Researcher: The target is a putative 3-methyladenine DNA glycosylase from Bacilli: MNKSLGEFYTGRPTAEIAADLLGHELIYETPAGRISGWIVEAEAYLGEQDTAAHAFNGRYTAANAALYDAPGTIYIYILRGYYMLDIATQAEGTPQGILIRGIEPHQGLNLMQQNRDKPIPDVTNGPGKLTAAIGLQSKDLNRTLLGANNLTITADATRQPKQVLATSRVGVSDGSWQDRPLRYIVAGNPFVSASRKRDWDREQHGWQPDKTQK

The starting minibinder is: MFTLEDVKQIIQTTKELVDELLAEGDEKYEDDLDVFIFYYLMLKYKVDNGEEYDQGDVQAIYNYIQKFRKKKQ

Modelled complex:
Amino acid sequence: MNKSLGEFYTGRPTAEIAADLLGHELIYETPAGRISGWIVEAEAYLGEQDTAAHAFNGRYTAANAALYDAPGTIYIYILRGYYMLDIATQAEGTPQGILIRGIEPHQGLNLMQQNRDKPIPDVTNGPGKLTAAIGLQSKDLNRTLLGANNLTITADATRQPKQVLATSRVGVSDGSWQDRPLRYIVAGNPFVSASRKRDWDREQHGWQPDKTQK
Amino acid sequence: MFTLEDVKQIIQTTKELVDELLAEGDEKYEDDLDVFIFYYLMLKYKVDNGEEYDQGDVQAIYNYIQKFRKKKQ
Repeated sequence: MNKSLGEFYTGRPTAEIAADLLGHELIYETPAGRISGWIVEAEAYLGEQDTAAHAFNGRYTAANAALYDAPGTIYIYILRGYYMLDIATQAEGTPQGILIRGIEPHQGLNLMQQNRDKPIPDVTNGPGKLTAAIGLQSKDLNRTLLGANNLTITADATRQPKQVLATSRVGVSDGSWQDRPLRYIVAGNPFVSASRKRDWDREQHGWQPDKTQK
Repeated sequence: MFTLEDVKQIIQTTKELVDELLAEGDEKYEDDLDVFIFYYLMLKYKVDNGEEYDQGDVQAIYNYIQKFRKKKQ
């Protein structure tokens, strides 16, 4: 089954898309080289009825306009000095999205640590941390499509989680949707934000064994 | 600088350190254990998939192993 990038971000509930993104690879091509990581944590935001969403009650501003664009549109916003990376889902005019909250480094770890001088997993185990690590520190890509520029997410998963867990979203403590299980994580992966060492899968980081045959 | 054979050797050495530290269970080396696990999994994935590995990553774990052995002795 071959899906275009846009087709991946519509045609089913945004929560399902968010869970399906785990194990896909976020890739940023920079002049210094390729920087990439496997997505291990994502949150779904369900638009106008979602009390935690930027588009709650139909709110439409210059700042959140990307959410209303075509599926697969990059939405970048600033929260407390950090750049946050969101992907718009569903047809144009439906303001749903997915926040990328953590990646496990694959390529360019040295560049990540030059950009954010922190040890693993702290270099990328949070939504503002991962954008700093990959060097995504402007809104220049805001309202552009994944894959049309130097930032993309692979159309197919390159890793498969052993188990995906759903939890409440982080930092959405004021509203009727605060307890909805719209945050998805690769169970046992150290790069999930605020993960506890006791829960880490020390053999596989929560991934199934590599499917490539030798 | 590091050849594929060098990298395979470093992967094996790192795995042996992981196994040793897991068997010992000494809490003072928990951070070291997690560094070894990460580099082992990262480099093994790249070698197993025929991907190009980063010389800087190999140098980092190589240096870490040398410092760790001195600290443990």

Modeller: All the structures and binding outcomes here are computational predictions, and none has been measured.

Researcher: The first step puts glutamate in place of the binder's Leu33 and tyrosine in place of Asp34, both in helix 2. Leu33 grazes the target's Arg202, while Asp34 forms salt bridges with target Lys197 and Arg202 and rests against Trp200. Does the target get a stronger partner?

Modeller: No, a far weaker one is predicted. Glu33 pairs with Arg202 and Tyr34 lies against target Pro121 and Trp200, but the salt bridges from position 34 disappear, and binder Glu30 and Ile37 lose Arg202. The new acid apparently cannot make up for this, though either replacement could be responsible. The starting design remains the baseline.

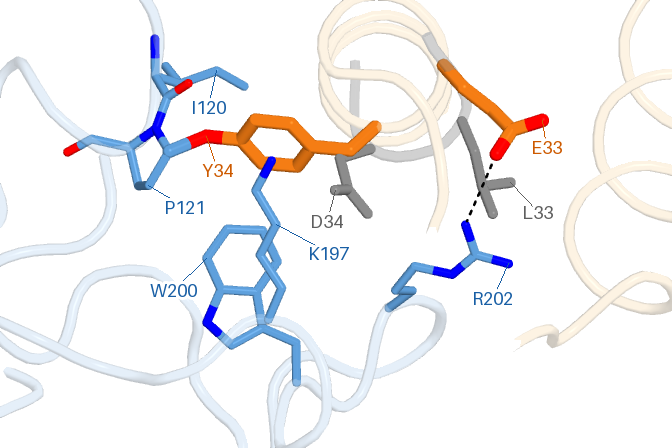
Glutamate in place of Leu33 and tyrosine in place of Asp34, with old side chains gray, new ones orange, and target residues including Lys197, Trp200 and Arg202 blue. In every panel, a dashed line is a polar contact in that particular model; the description keeps to bonds found in a majority of the models.

Researcher: Binder Leu22, in helix 1, only brushes target Arg202. Does tyrosine in its place make the association less stable?

Modeller: Yes, the modelled association is less stable. Tyr22 engages Arg202 no better. Binder Asp57 gains hydrogen bonds to the backbone of target Leu109 and Asn110, while binder Leu41 loses target Gln204. These mixed changes offer no clear explanation.

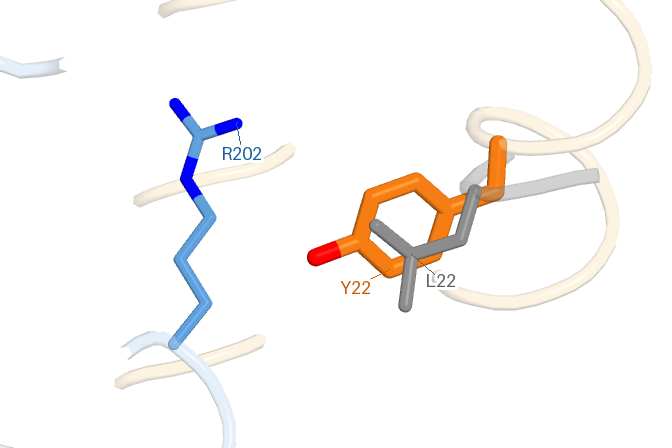
Tyrosine in place of Leu22, with target Arg202.

Researcher: Should I prioritize aspartate in place of Leu33, the binder residue that skims target Arg202?

Modeller: No, predicted binding falls sharply. Asp33 finds no steady contact and the binder shifts, parting its Glu30 and Ile37 from Arg202 and its Leu41 from target Gln204. Both designs with an acid at 33 fare badly, perhaps because this stretch of helix is already crowded with negative charge.

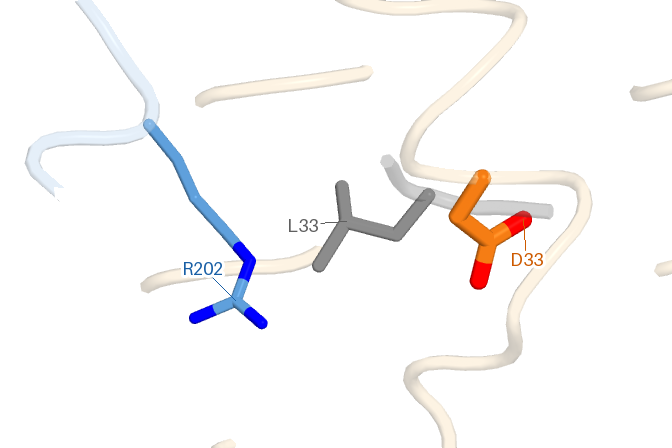
Aspartate in place of Leu33, with target Arg202.

Researcher: Phe38, in the binder's helix 2, nestles among target Pro105, Leu109, Ile120, Phe191 and His205. Does tryptophan in its place compromise recognition?

Modeller: Yes, recognition is predicted to suffer. Tryptophan reaches the same residues, but binder Leu41 loses target Gln204. The larger ring may fit this mostly hydrophobic pocket less comfortably when its neighbours stay unchanged.

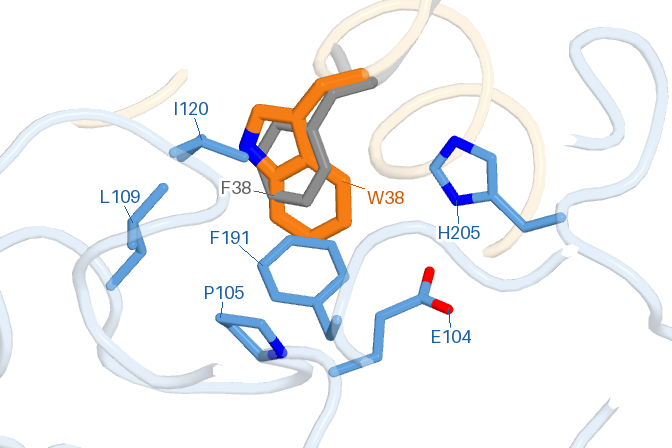
Tryptophan in place of Phe38, among target Pro105, Leu109, Ile120, Phe191 and His205.

Researcher: Binder Leu41, a turn further along, lies against target Glu203, Gln204 and His205. Does methionine in its place improve binding over the baseline?

Modeller: No, computed binding declines steeply. Met41 keeps those partners, and binder Asp57 adds a hydrogen bond to the backbone of target Asn110, so the contacts don't explain the drop. Possibly branched leucine fits this loop better than flexible methionine.

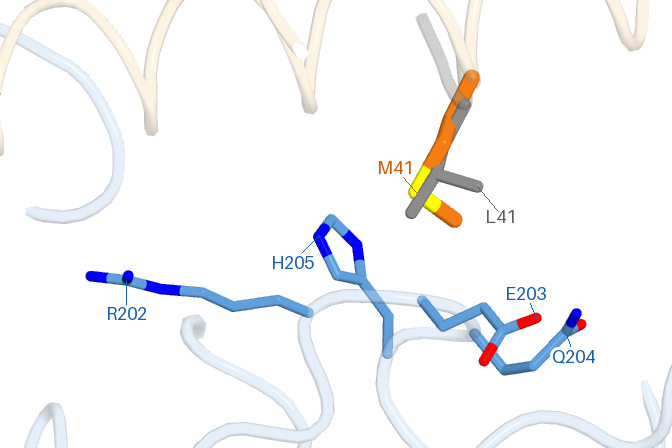
Methionine in place of Leu41, beside target Glu203, Gln204 and His205.

Researcher: In helix 2, Glu30 forms a salt bridge with target Arg202, and Asp48 just reaches target Lys214. Do isoleucine in place of Glu30 and valine in place of Asp48 make a stronger partner?

Modeller: No, an equivalent one is predicted. Ile30 only grazes Arg202, and Val48 has no lasting contact. The Glu30 salt bridge may be dispensable, or the replacements may offset each other. Neither is kept.

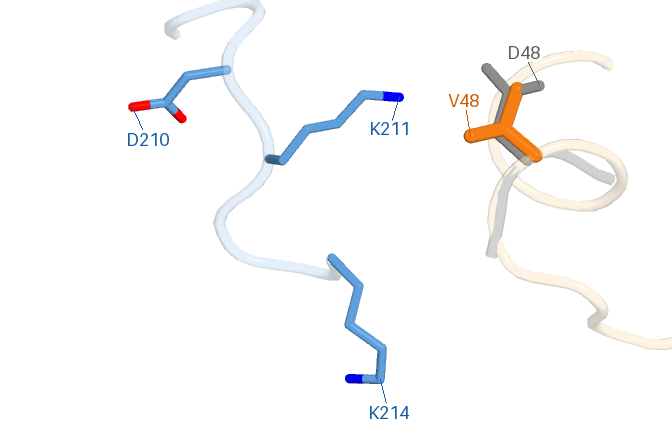
Valine in place of Asp48, with target Asp210, Lys211 and Lys214.

Researcher: Binder Ile37 leans on target Arg202, and neighbouring Phe38 fills the hydrophobic pocket. Do valine in place of Ile37 and tryptophan in place of Phe38 destabilize the association?

Modeller: No, modelled stability is about the same. Val37 still meets Arg202, and the tryptophan keeps the pocket contacts except target Pro105. Since tryptophan alone does worse, the smaller neighbour may help accommodate it. The baseline stands.

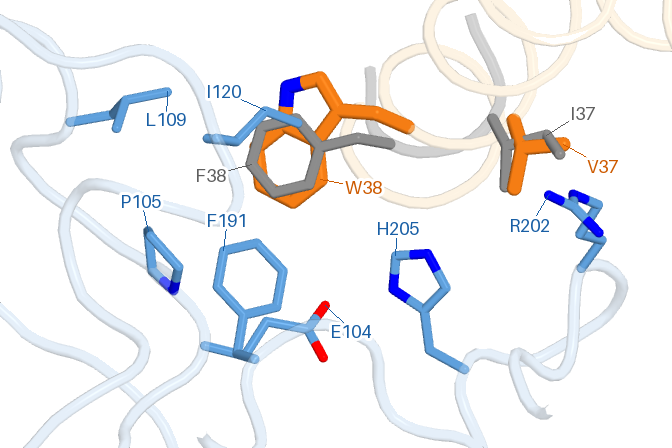
Valine in place of Ile37 and tryptophan in place of Phe38, with target Leu109, Ile120, Phe191, Arg202 and His205.

Researcher: Tyr53 sits in a binder loop, with no consistent target contact. Should I prioritize alanine in its place?

Modeller: Yes, predicted binding rises, and this becomes the baseline. Ala53 has no steady contact either, but Asp57 in the binder's helix 3 gains a hydrogen bond to the backbone of target Asn110. That bond also appears in poorer designs, so it is hardly the whole explanation. Removing the ring may let the loop settle more favorably.

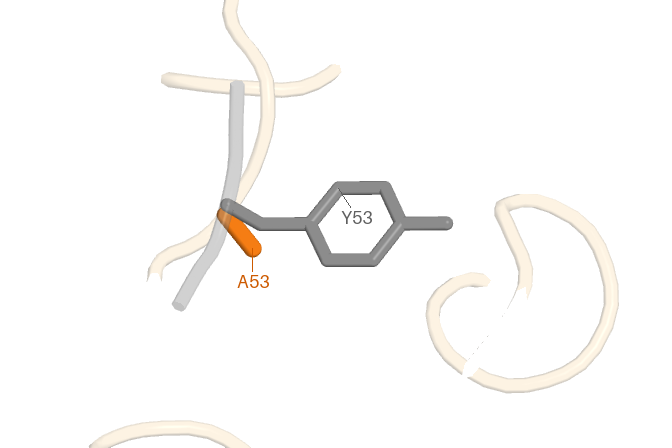
Alanine in place of Tyr53, with no target residue near enough to draw.

Researcher: In this baseline, Leu22 brushes target Arg202, and the backbone of Asp48 hydrogen-bonds to target Thr212. Do lysine in place of Leu22 and leucine in place of Asp48 compromise recognition?

Modeller: No, predicted recognition improves, and both are carried forward. Lys22 forms a salt bridge with target Glu203, while Leu48 lightly touches target Asp210. The new charge pair may help, as may removing an acid near Asp210, but this step cannot separate them.

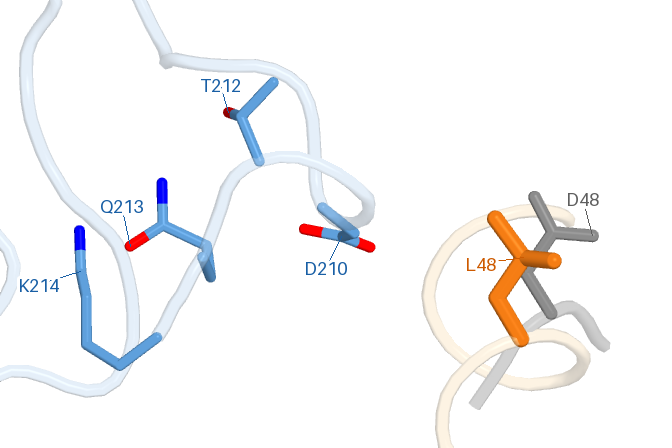
Leucine in place of Asp48, with target Asp210, Thr212, Gln213 and Lys214.

Researcher: Binder Asp34 still pairs with target Lys197 and Arg202 and rests on Trp200. Does glycine in its place improve binding?

Modeller: No, computed binding declines greatly. Gly34 holds no steady contact. This lone replacement suggests that the aspartate is an anchor on the target's basic patch, although glycine may also loosen the helix.

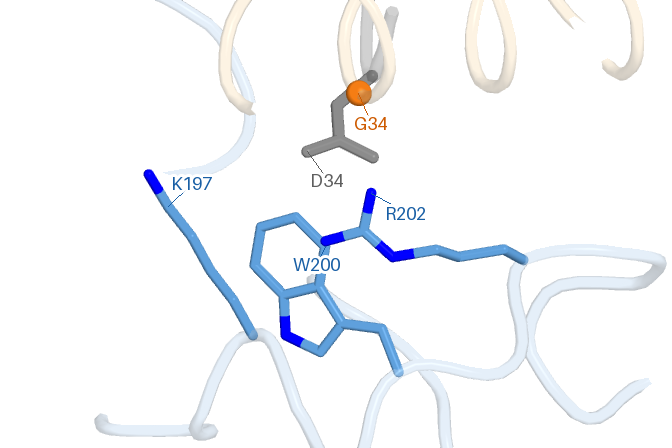
Glycine in place of Asp34, with target Lys197, Trp200 and Arg202.

Researcher: Take tryptophan in place of Lys22, which pairs with target Glu203, and glutamine in place of Asp34, which pairs with target Lys197 and Arg202. Is that a stronger partner?

Modeller: No, a much weaker one is expected. The binder adopts a different placement, with Trp22 against target Gly11, Arg12 and Pro13, and Gln34 skimming target Leu46, Arg180 and Leu182. Losing the charge pairs at both positions probably leaves too little to hold the original arrangement.

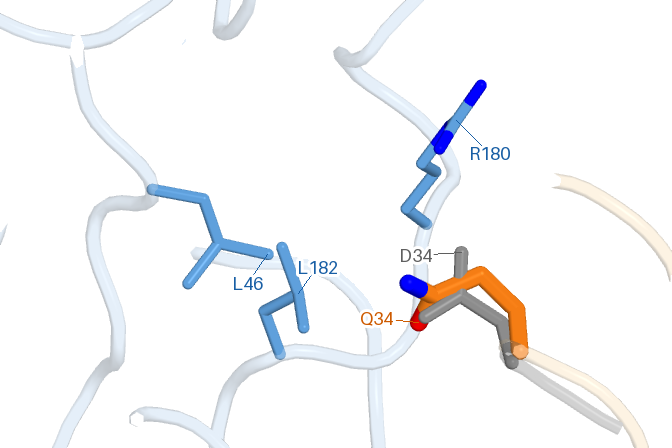
Glutamine in place of Asp34, with the old binder overlaid on the new placement, near target Leu46, Arg180 and Leu182.

Researcher: Asp31, in the binder's helix 2, also forms a salt bridge with target Lys197. Does tryptophan in its place make the association less stable?

Modeller: Yes, far less stable in the prediction. Trp31 lies against target Pro119 instead. That nonpolar contact seems a poor exchange for an acid facing the lysine.

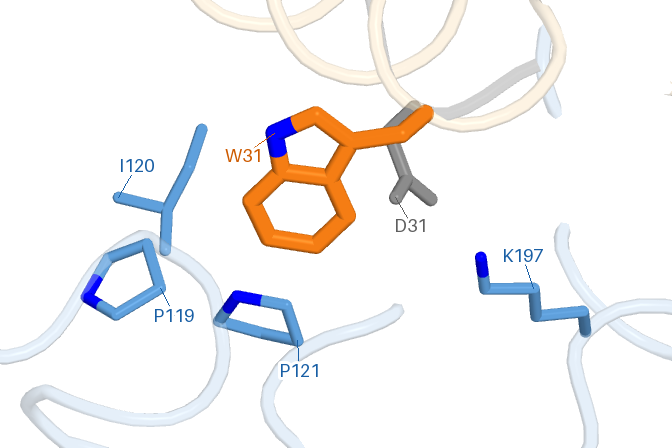
Tryptophan in place of Asp31, with target Pro119, Ile120, Pro121 and Lys197.

Researcher: Lys46, late in the binder's helix 2, rests against target His106 and hydrogen-bonds to its backbone. Should I prioritize isoleucine in its place?

Modeller: Yes, predicted binding rises greatly, and Ile46 joins the baseline. It stays against His106 without the hydrogen bond. Binder Val35 now meets target Ile120, and binder Glu51 and the Glu52 backbone hydrogen-bond to target Gln107, though binder Tyr39 leaves target Leu109. A compact hydrophobic side chain may let the helix and following loop seat better.

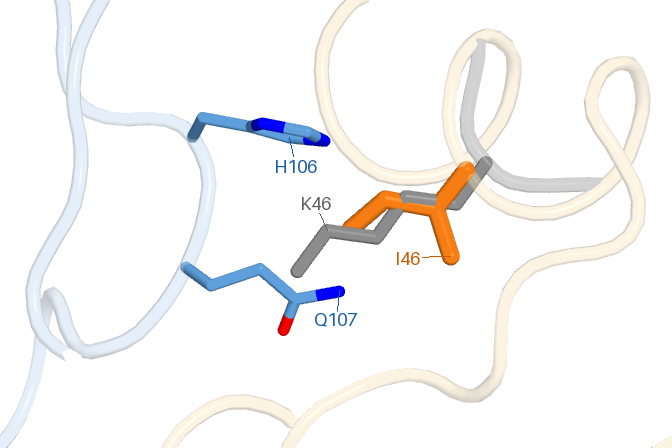
Isoleucine in place of Lys46, beside target His106 and Gln107.

Researcher: Binder Asp34 holds the target's basic patch, and Ile46 sits on target His106. Do lysine in place of Asp34 and valine in place of Ile46 compromise recognition?

Modeller: Yes, severely, according to the prediction. Lys34 keeps target Trp200 but brings positive charge close to Lys197, and Val46 scarcely reaches His106. Binder Asp31, Val35 and Glu51 lose target Lys197, Ile120 and Gln107, respectively. Repulsion is a likely cause, though reduced packing at 46 may contribute.

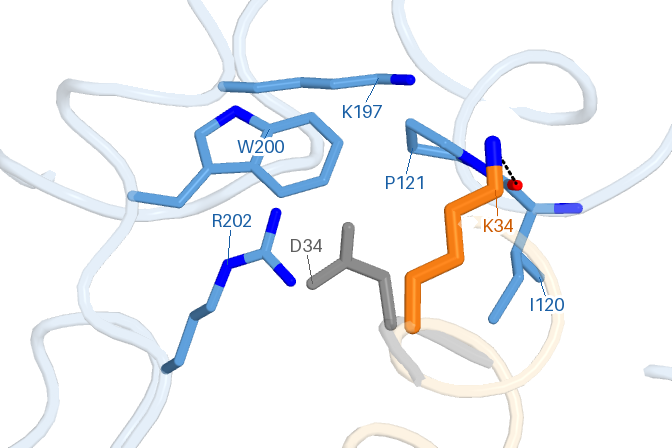
Lysine in place of Asp34, with target Lys197, Trp200 and Arg202.

Researcher: Tyr45, in the binder's helix 2, lies against the target's Trp38, His106 and Arg159 and hydrogen-bonds to its Thr158 backbone. Does arginine in place of Tyr45 improve binding?

Modeller: No, modelled binding declines. Arg45 still touches target Trp38 and gains a salt bridge with Asp210, but it loses His106 and Thr158 and presses against positive Arg159. The binder loop also loses its hydrogen bonds to target Gln107. A neutral aromatic ring probably suits this site better.

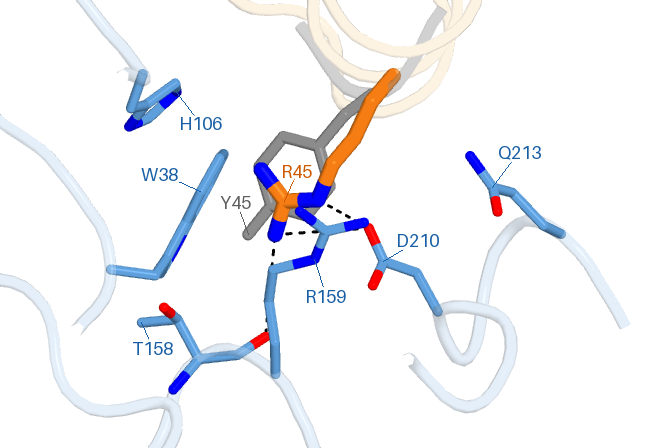
Arginine in place of Tyr45, with target Trp38, His106, Thr158, Arg159 and Asp210.

Researcher: Binder Asn49, near the end of helix 2, hydrogen-bonds to target Asp210 and Thr212. Does histidine in its place give a stronger partner?

Modeller: No, a comparable one is predicted. His49 rests against Asp210 without those hydrogen bonds, so packing may compensate, or the bonds may contribute little. Asn49 stays.

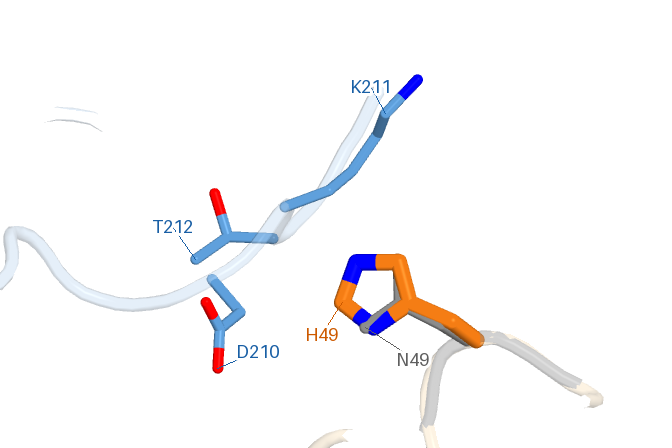
Histidine in place of Asn49, with target Asp210, Lys211 and Thr212.

Researcher: Binder Leu41 still lies along target Glu203, Gln204 and His205. Does arginine in its place destabilize the association?

Modeller: Yes, computed stability drops. Arg41 touches Glu203 and Gln204 and hydrogen-bonds to their backbone, while binder Phe38 and Met42 gain target Glu104 and Leu109, respectively. But Arg41 loses His205 and approaches the like charge of target Arg159. Repulsion may matter, and since neutral methionine also does worse, leucine's shape probably matters too.

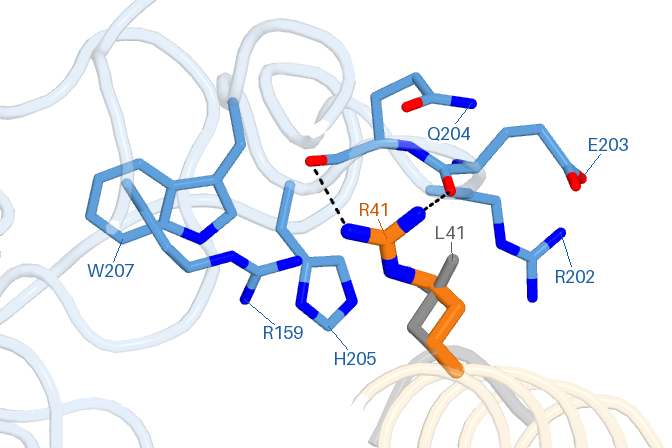
Arginine in place of Leu41, with target Arg159, Glu203, Gln204 and His205.

Researcher: Which design is best overall?

Modeller: The one with lysine in place of Leu22, isoleucine in place of Lys46, leucine in place of Asp48 and alanine in place of Tyr53. It is predicted to bind far better than the start, and its interface is modelled with confidence. Its sequence is: MFTLEDVKQIIQTTKELVDELKAEGDEKYEDDLDVFIFYYLMLKYIVLNGEEADQGDVQAIYNYIQKFRKKKQ

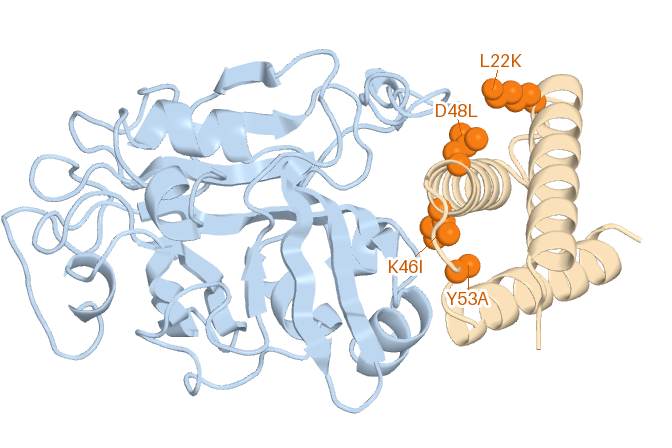
The whole final complex, with the target pale blue, the binder pale orange and side chains that differ from the start as orange spheres.

Researcher: What does this target want from a binder?

Modeller: The predictions favor an interface carried by helix 2. They favor aspartates at binder positions 31 and 34 facing the basic patch of target Lys197 and Arg202, then closely fitted side chains: Phe38 in the hydrophobic pocket, Leu41 along target Glu203 to His205, Tyr45 beside target Trp38 and Arg159, and Ile46 on target His106.

Around that core, they favor Lys22 and Leu48 as a pair and a small residue at 53, with the binder's loop and Asp57 hydrogen-bonding along target His106 to Asn110. Binder positions 30 and 49 appear more tolerant. The predictions disfavor removing the acid at 31 or 34, adding one at 33, enlarging Phe38 alone, exchanging Leu41 for methionine, or placing positive charge near target Arg159.